Interviewer: The target is HTH-type transcriptional repressor of iron proteins A, from Gammaproteobacteria.

Target sequence: MNVKTNLMGFDTDLYPQKVLALRVAGIEKEEEAPFHHHHKGQLVMPLTGFAKCYIDDAVWMVPAHCAVWIPSQVPHSNQISMDADVCMLFVDQDIIGMPNKACSLSVTPLLRELIIRLAQEQQNYAKEGAVARLVDVLVDELIVMPTEQFDFPIPSEARLYQIAQRLLTNPGDRKTVGEWAAQFAMSERTLARLVKQEIGLTFGRWRGQLHIVVALQKLSMGESVQRVAEDLGYESVSAFILFFKKTLGRPPKQYMKQR

Starting nanobody, numbered sequentially: QVQLVESGGGVVQPGRSLRLSCAASGSTSSISFMGWYRQAPGKQRELVASIFVRLRVKNYADSVKGRFTISRDNSKNTMYLQMNSLKPEDTAVYYCYANVKLDDPSGGYTYGDYWGQGTQVTVSS

Predicted starting complex, target first:
Amino acid sequence: MNVKTNLMGFDTDLYPQKVLALRVAGIEKEEEAPFHHHHKGQLVMPLTGFAKCYIDDAVWMVPAHCAVWIPSQVPHSNQISMDADVCMLFVDQDIIGMPNKACSLSVTPLLRELIIRLAQEQQNYAKEGAVARLVDVLVDELIVMPTEQFDFPIPSEARLYQIAQRLLTNPGDRKTVGEWAAQFAMSERTLARLVKQEIGLTFGRWRGQLHIVVALQKLSMGESVQRVAEDLGYESVSAFILFFKKTLGRPPKQYMKQR
Amino acid sequence: QVQLVESGGGVVQPGRSLRLSCAASGSTSSISFMGWYRQAPGKQRELVASIFVRLRVKNYADSVKGRFTISRDNSKNTMYLQMNSLKPEDTAVYYCYANVKLDDPSGGYTYGDYWGQGTQVTVSS
């Protein structure tokens, strides 16, 4: 059963069911409108394409084999790619074991199929019965998924904010920490300290997260690994592949083929 | 704690403009998201426009796209809603909203919702 692509009219708080699933499929996709303030947390799981999300002061990219968890009452905005087929899962805030911070999940094939199956059911399913048992199993799987952080955090400090904006505009900018620091009248040590304080990462790892976000988007759109390496300013395709494998555990082609 | 004070509401004729202001005070550095909501008589409160403070990403309800503009002055901790080409269906009480994100010692965040008291906008001939 296809749910309409416009999610602004769907109010999860009207449903007492502890878990709701929707599947958004179709050719006409629009950027999601501003969130409604609702009590359920949200999982965004693309089946094809990708979702770009704004959550917790960061830009997130969610490709077809990942999901992002958004805790209840967290402001967010989702932009679904034009070719996407996306499952949305809404989880009551009373469910024990869900993270209280936005995170990425590596969704198992079992959990993915349970979510797809639940999305085929009517939202007002019975409190007891086969669908309720399906939901119980789904929750058991969901609360044990490993969490990760595949986001590009945006700092509040004025000079770091400008660096982040320049990197978003040109992700292939390979200026060293020293070169960025000089451009903003800082020592390299000061820049490194501010990034660590605000973001919790080294500068190199912070930029690396942007490279992963951009790489996943470009690869999901069908760009070649070579083109992505060039766009991100890597010296060679091999250097990019090594970075990608080290960060995500698999080379780009293999990673993008997994379901 | 955050306090929100709206101003700028009033009675106007269709086709005219109003500008709403929402001044934030208190622990404003933790505000991560701000928005304007409205509630017409007999209807539920609905989001009109929002802004993600750090990301500077703005969103609008379909009914107001192209007519309303949200903006924020970081130096004054004030959010604005410029409402042009007003229609009778825009009549409502308009509320300022802010979401606060605080680090949680247990690893994660706690979130706080803050609302203004509302300002009436009436569009009638």

Designer: Every structure and outcome here is computed, and no affinity is measured.

Interviewer: What does Arg54Ala/Tyr97Asn do to the binder?

Designer: Arg54, in CDR2, forms a salt bridge with target Asp57 and a hydrogen bond to target Ile154's backbone; Tyr97, in CDR3, grazes target Phe35. Predicted affinity falls sharply, with no reliable binding pose. Losing arginine's charge and reach may matter, but the substitutions can't be separated.

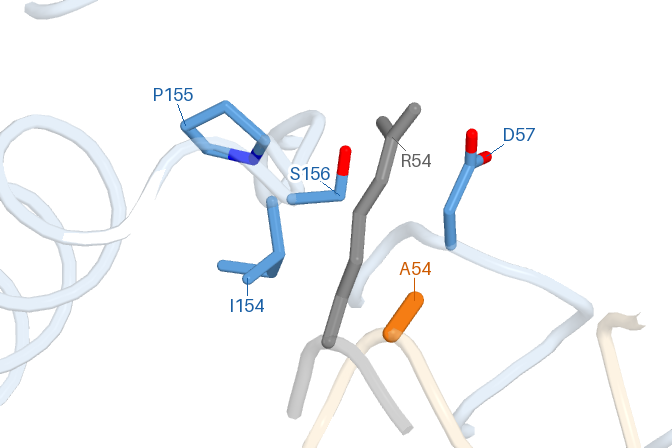
Arg54Ala near target Asp57 and Ile154, with the old side chain gray, the new orange and target residues blue. Dashes in these pictures mark polar contacts in a single prediction; a bond that most other predictions lack is treated as absent in the text.

Interviewer: And Arg54Gly/Asp113Leu?

Designer: Besides Arg54, this replaces CDR3's Asp113, which hydrogen-bonds to target His37. Again predicted affinity falls steeply and the pose is uncertain. Neither new side chain can supply those polar bonds, a plausible cause.

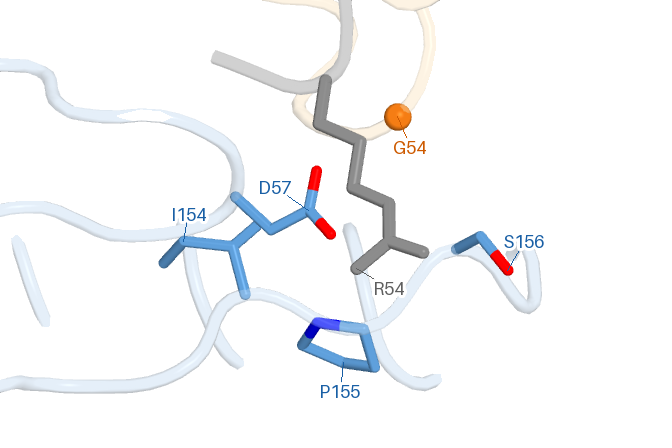
Arg54Gly near target Asp57, Ile154 and Ser156.

Interviewer: What about Ser32Arg alone?

Designer: Ser32, in CDR1, only brushes target Asp57. Predicted affinity falls a long way. Without a dependable pose, contacts can't explain why.

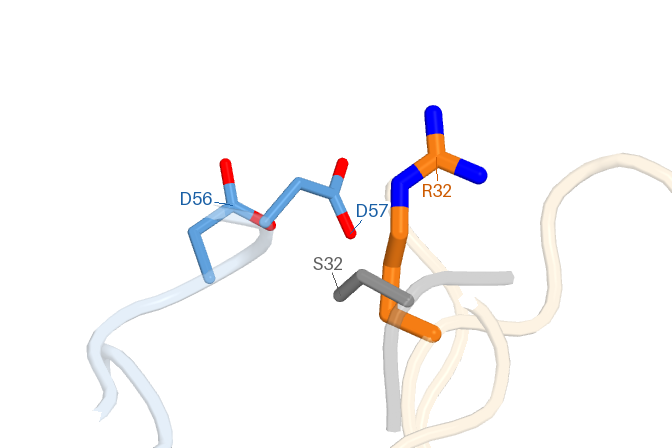
Ser32Arg beside target Asp56 and Asp57.

Interviewer: How does Phe33Tyr/Asn59Asp/Tyr97Met fare?

Designer: Phe33, in CDR1, rests against target Phe35 and Pro75. Asn59, in CDR2, skims target Glu32 and Ser77, and Tyr97 skims target Phe35. The result is a large fall in predicted affinity, with no clear pose to single out a cause.

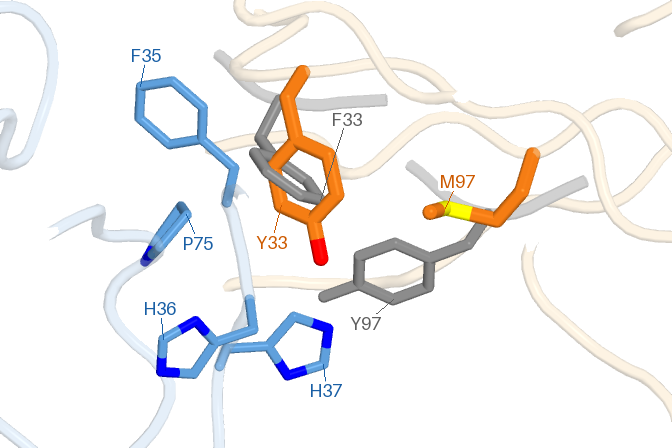
Phe33Tyr/Tyr97Met around target Phe35, His37 and Pro75.

Interviewer: Suppose the step is Ser32Arg/Phe33Leu/Phe52Met?

Designer: Along with those CDR1 residues, it replaces CDR2's Phe52, which lies against target Pro75, His76 and Ser77. Predicted affinity falls, and the binder finds no convincing placement. Lost aromatic packing may contribute.

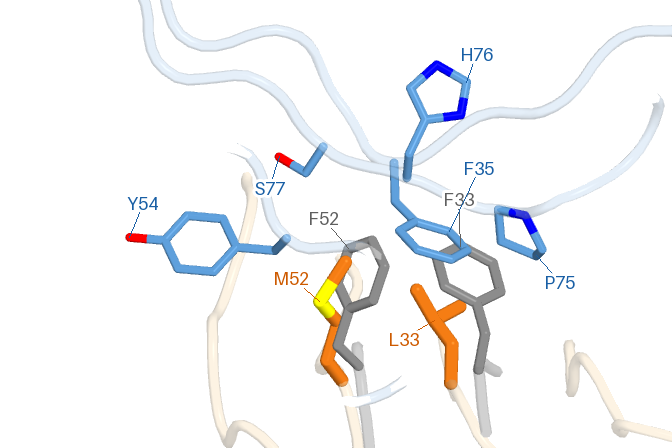
Phe33Leu/Phe52Met near target Phe35, Pro75 and His76.

Interviewer: And Phe33Tyr/Gly107Asn/Tyr111Leu?

Designer: Phe33 is joined by CDR3's Gly107, which has no lasting contact, and Tyr111, which hydrogen-bonds to target Asp56 and leans on target Val74. Predicted affinity falls heavily, leaving the pose unresolved. Leucine cannot make that hydrogen bond, though any of the three could be responsible. The starting design remains the template.

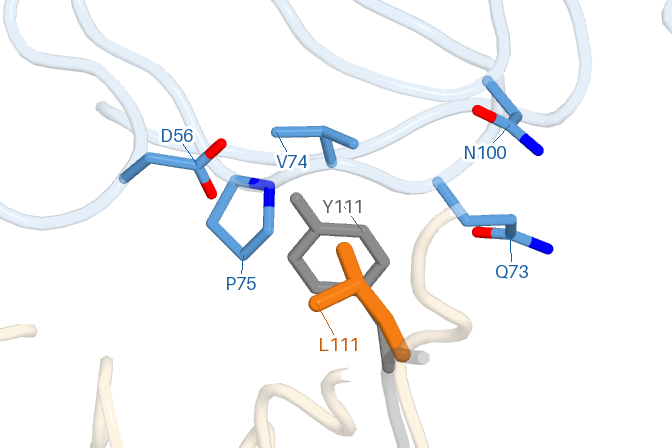
Tyr111Leu near target Asp56 and Val74.

Interviewer: What happens with Ser32Arg/Leu55Phe/Val57Leu?

Designer: Ser32 lies by target Asp57. In CDR2, Leu55 touches target Tyr54, Asp57, Ala58 and Ile154, while Val57 touches target Tyr54. Predicted affinity rises, making this the template. Arg32 forms a salt bridge with target Asp56, Phe55 reaches additionally to target Asp56 and Val59, and Leu57 keeps valine's partner. Binder Lys101 shifts its salt bridge from target Asp57 to Asp56. Since Ser32Arg alone lowers predicted affinity, the bulkier CDR2 residues may support a pose in which arginine is useful.

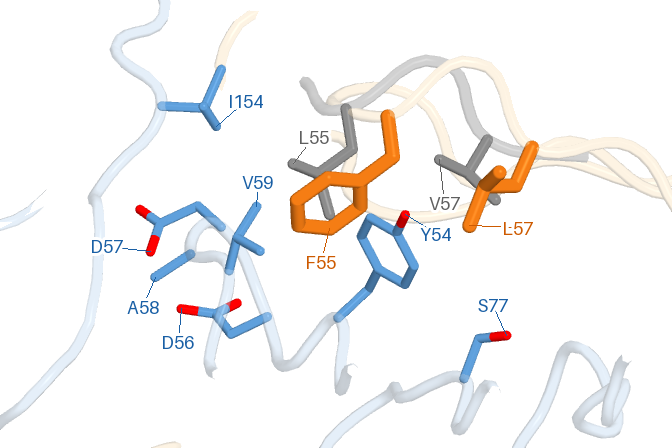
Leu55Phe/Val57Leu near target Tyr54, Ala58 and Val59.

Interviewer: What does Phe33Ile do on that template?

Designer: Here Phe33 no longer holds any consistent target contact. Predicted affinity rises sharply, and the substitution is kept. Ile33 nestles against target Phe35 and Pro75. Binder Ser50 and Leu57 now meet target Phe35 too, and binder Asn59 hydrogen-bonds to its backbone. The compact, branched side chain probably lets its neighbors close around that ring.

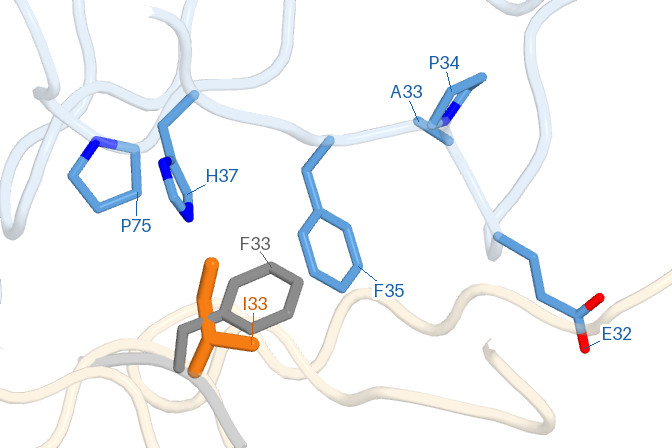
Phe33Ile beside target Phe35 and Pro75.

Interviewer: How about Phe52Tyr?

Designer: Phe52 now sits among target Phe35, Tyr54, Pro75, His76 and Ser77. Predicted affinity falls markedly. Tyr52 hydrogen-bonds to the backbones of target Asp56 and Pro75, but loses packing along the target's Pro75 to Ser77 stretch. The hydroxyl seems to displace the ring, and the new bonds apparently don't compensate.

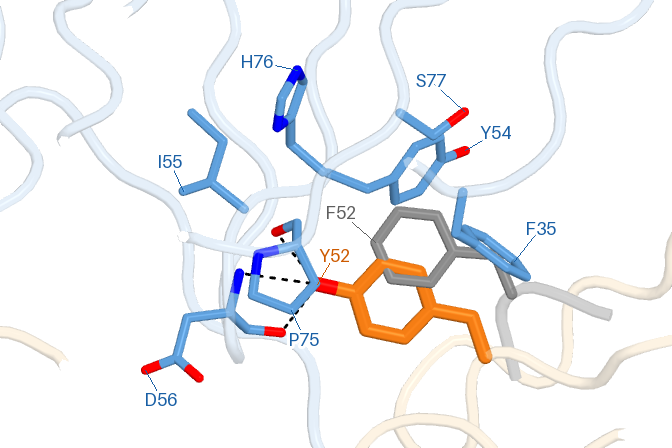
Phe52Tyr among target Phe35, Tyr54, Asp56 and Pro75.

Interviewer: And Ser29Leu/Arg54Gly/Arg56Met?

Designer: Ser29, in CDR1, grazes target Ser156. Arg54 still bonds to target Asp57 and Ile154, and CDR2's Arg56 hydrogen-bonds to and rests on target Tyr161. This time predicted affinity falls. All three replacements make only glancing contact, so the arginines' lost bonds are the likely cost.

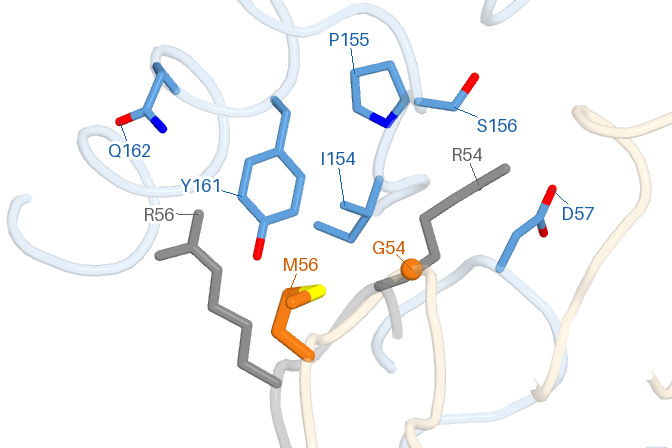
Arg54Gly/Arg56Met near target Asp57, Ile154 and Tyr161.

Interviewer: Where does Arg32Lys/Asn59Asp lead?

Designer: Arg32 forms salt bridges with target Asp56 and Asp57; Asn59 hydrogen-bonds to target Phe35's backbone. There is a fall in predicted affinity. Lys32 keeps the salt bridges, while Asp59 still touches target Phe35 but loses the hydrogen bond, perhaps because aspartate lacks asparagine's donor group. Binder Tyr109 also loses packing, so the cause isn't isolated.

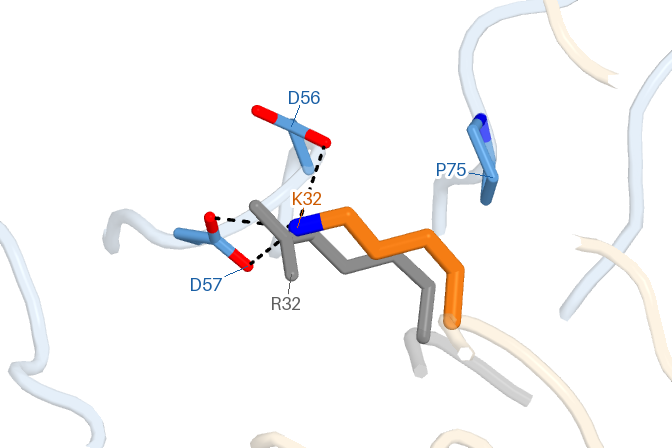
Arg32Lys near target Asp56, Asp57 and Pro75.

Interviewer: What about Phe52Leu?

Designer: This replaces the ring spanning target Phe35, Tyr54 and Pro75 to Ser77. Predicted affinity falls steeply. Leu52 retains only target Phe35, and binder Ser50 and Asn59 lose interactions with that residue. Leucine is probably too small to fill the site.

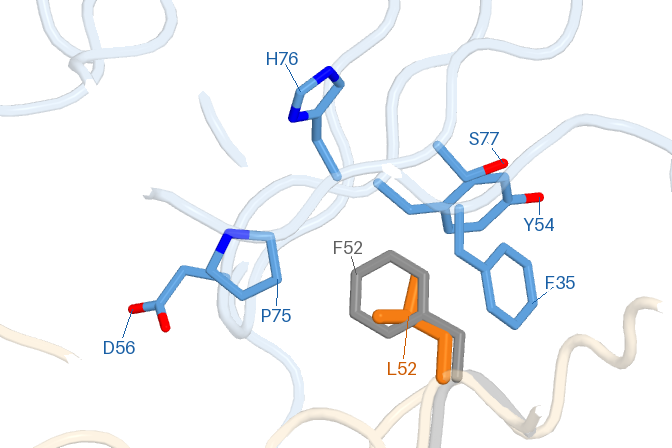
Phe52Leu among target Phe35, Tyr54, Pro75 and His76.

Interviewer: And Arg56Ile/Asn59Phe?

Designer: The old residues hydrogen-bond to target Tyr161 and target Phe35's backbone, respectively. Predicted affinity falls by a wide margin. Ile56 still touches target Tyr161, but without the bond, and Phe59 moves to target Pro34. Binder Phe52 and Leu57 lose target Phe35, suggesting disturbed packing on top of the missing hydrogen bonds.

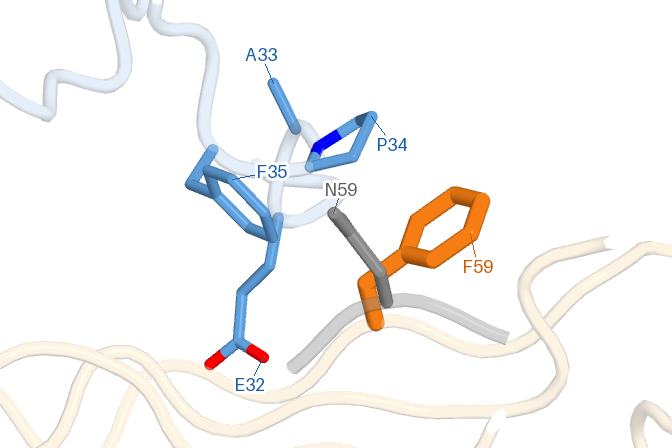
Asn59Phe near target Pro34 and Phe35.

Interviewer: What comes of Lys58Thr/Asn99Tyr?

Designer: Lys58, in CDR2, lightly touches target Glu31, Glu32, Ala33 and Phe35; Asn99, in CDR3, brushes target His37 and Pro75. Predicted affinity rises, and both are kept. Thr58 merely grazes target Phe35, whereas Tyr99 lies against target His37 and Pro75 and hydrogen-bonds to target His37 and target Gln73's backbone. Tyrosine's reach is the likelier explanation, though neither substitution is tested alone.

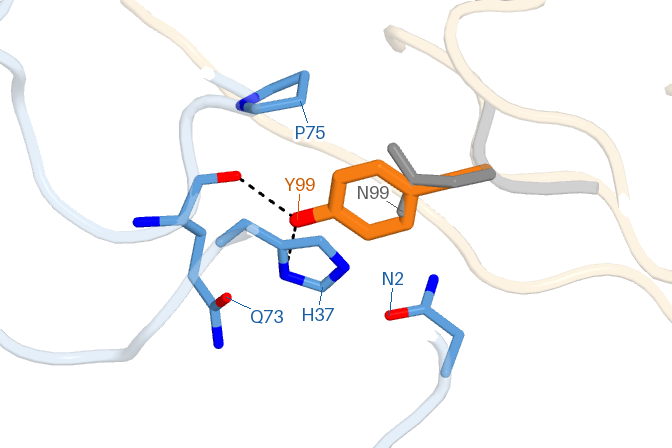
Asn99Tyr near target His37, Gln73 and Pro75.

Interviewer: Which design is best overall?

Designer: The one carrying Ser32Arg/Phe33Ile/Leu55Phe/Val57Leu/Lys58Thr/Asn99Tyr. Its modelled interface is confident, and its predicted affinity is far above the start's.

Its sequence: QVQLVESGGGVVQPGRSLRLSCAASGSTSSIRIMGWYRQAPGKQRELVASIFVRFRLTNYADSVKGRFTISRDNSKNTMYLQMNSLKPEDTAVYYCYAYVKLDDPSGGYTYGDYWGQGTQVTVSS

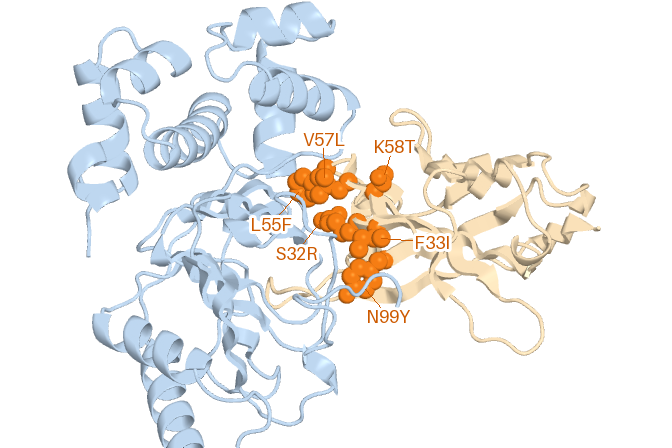
The whole final complex, with the target pale blue, the binder pale orange and side chains that differ from the start as orange spheres.

Interviewer: So what does this target want from a binder?

Designer: The predictions favor close hydrophobic packing around target Phe35, Tyr54 and Pro75, with compact isoleucine at binder position 33 and phenylalanine at 52, where single substitutions give the clearest evidence. Combined steps support binder Phe55 and Leu57 alongside them.

Target Asp56 and Asp57 appear to suit positive partners: binder Arg54, Lys101 and, in the right surroundings, Arg32. The predictions also favor hydrogen-bonding side chains at binder 56 and 59, and tyrosines at binder 99 and 111, facing target His37 and Asp56 respectively.

They argue against tyrosine or leucine at binder 52, adding Arg32 by itself to the starting design, and combinations that strip Arg54, Arg56 or Asn59 of their polar groups.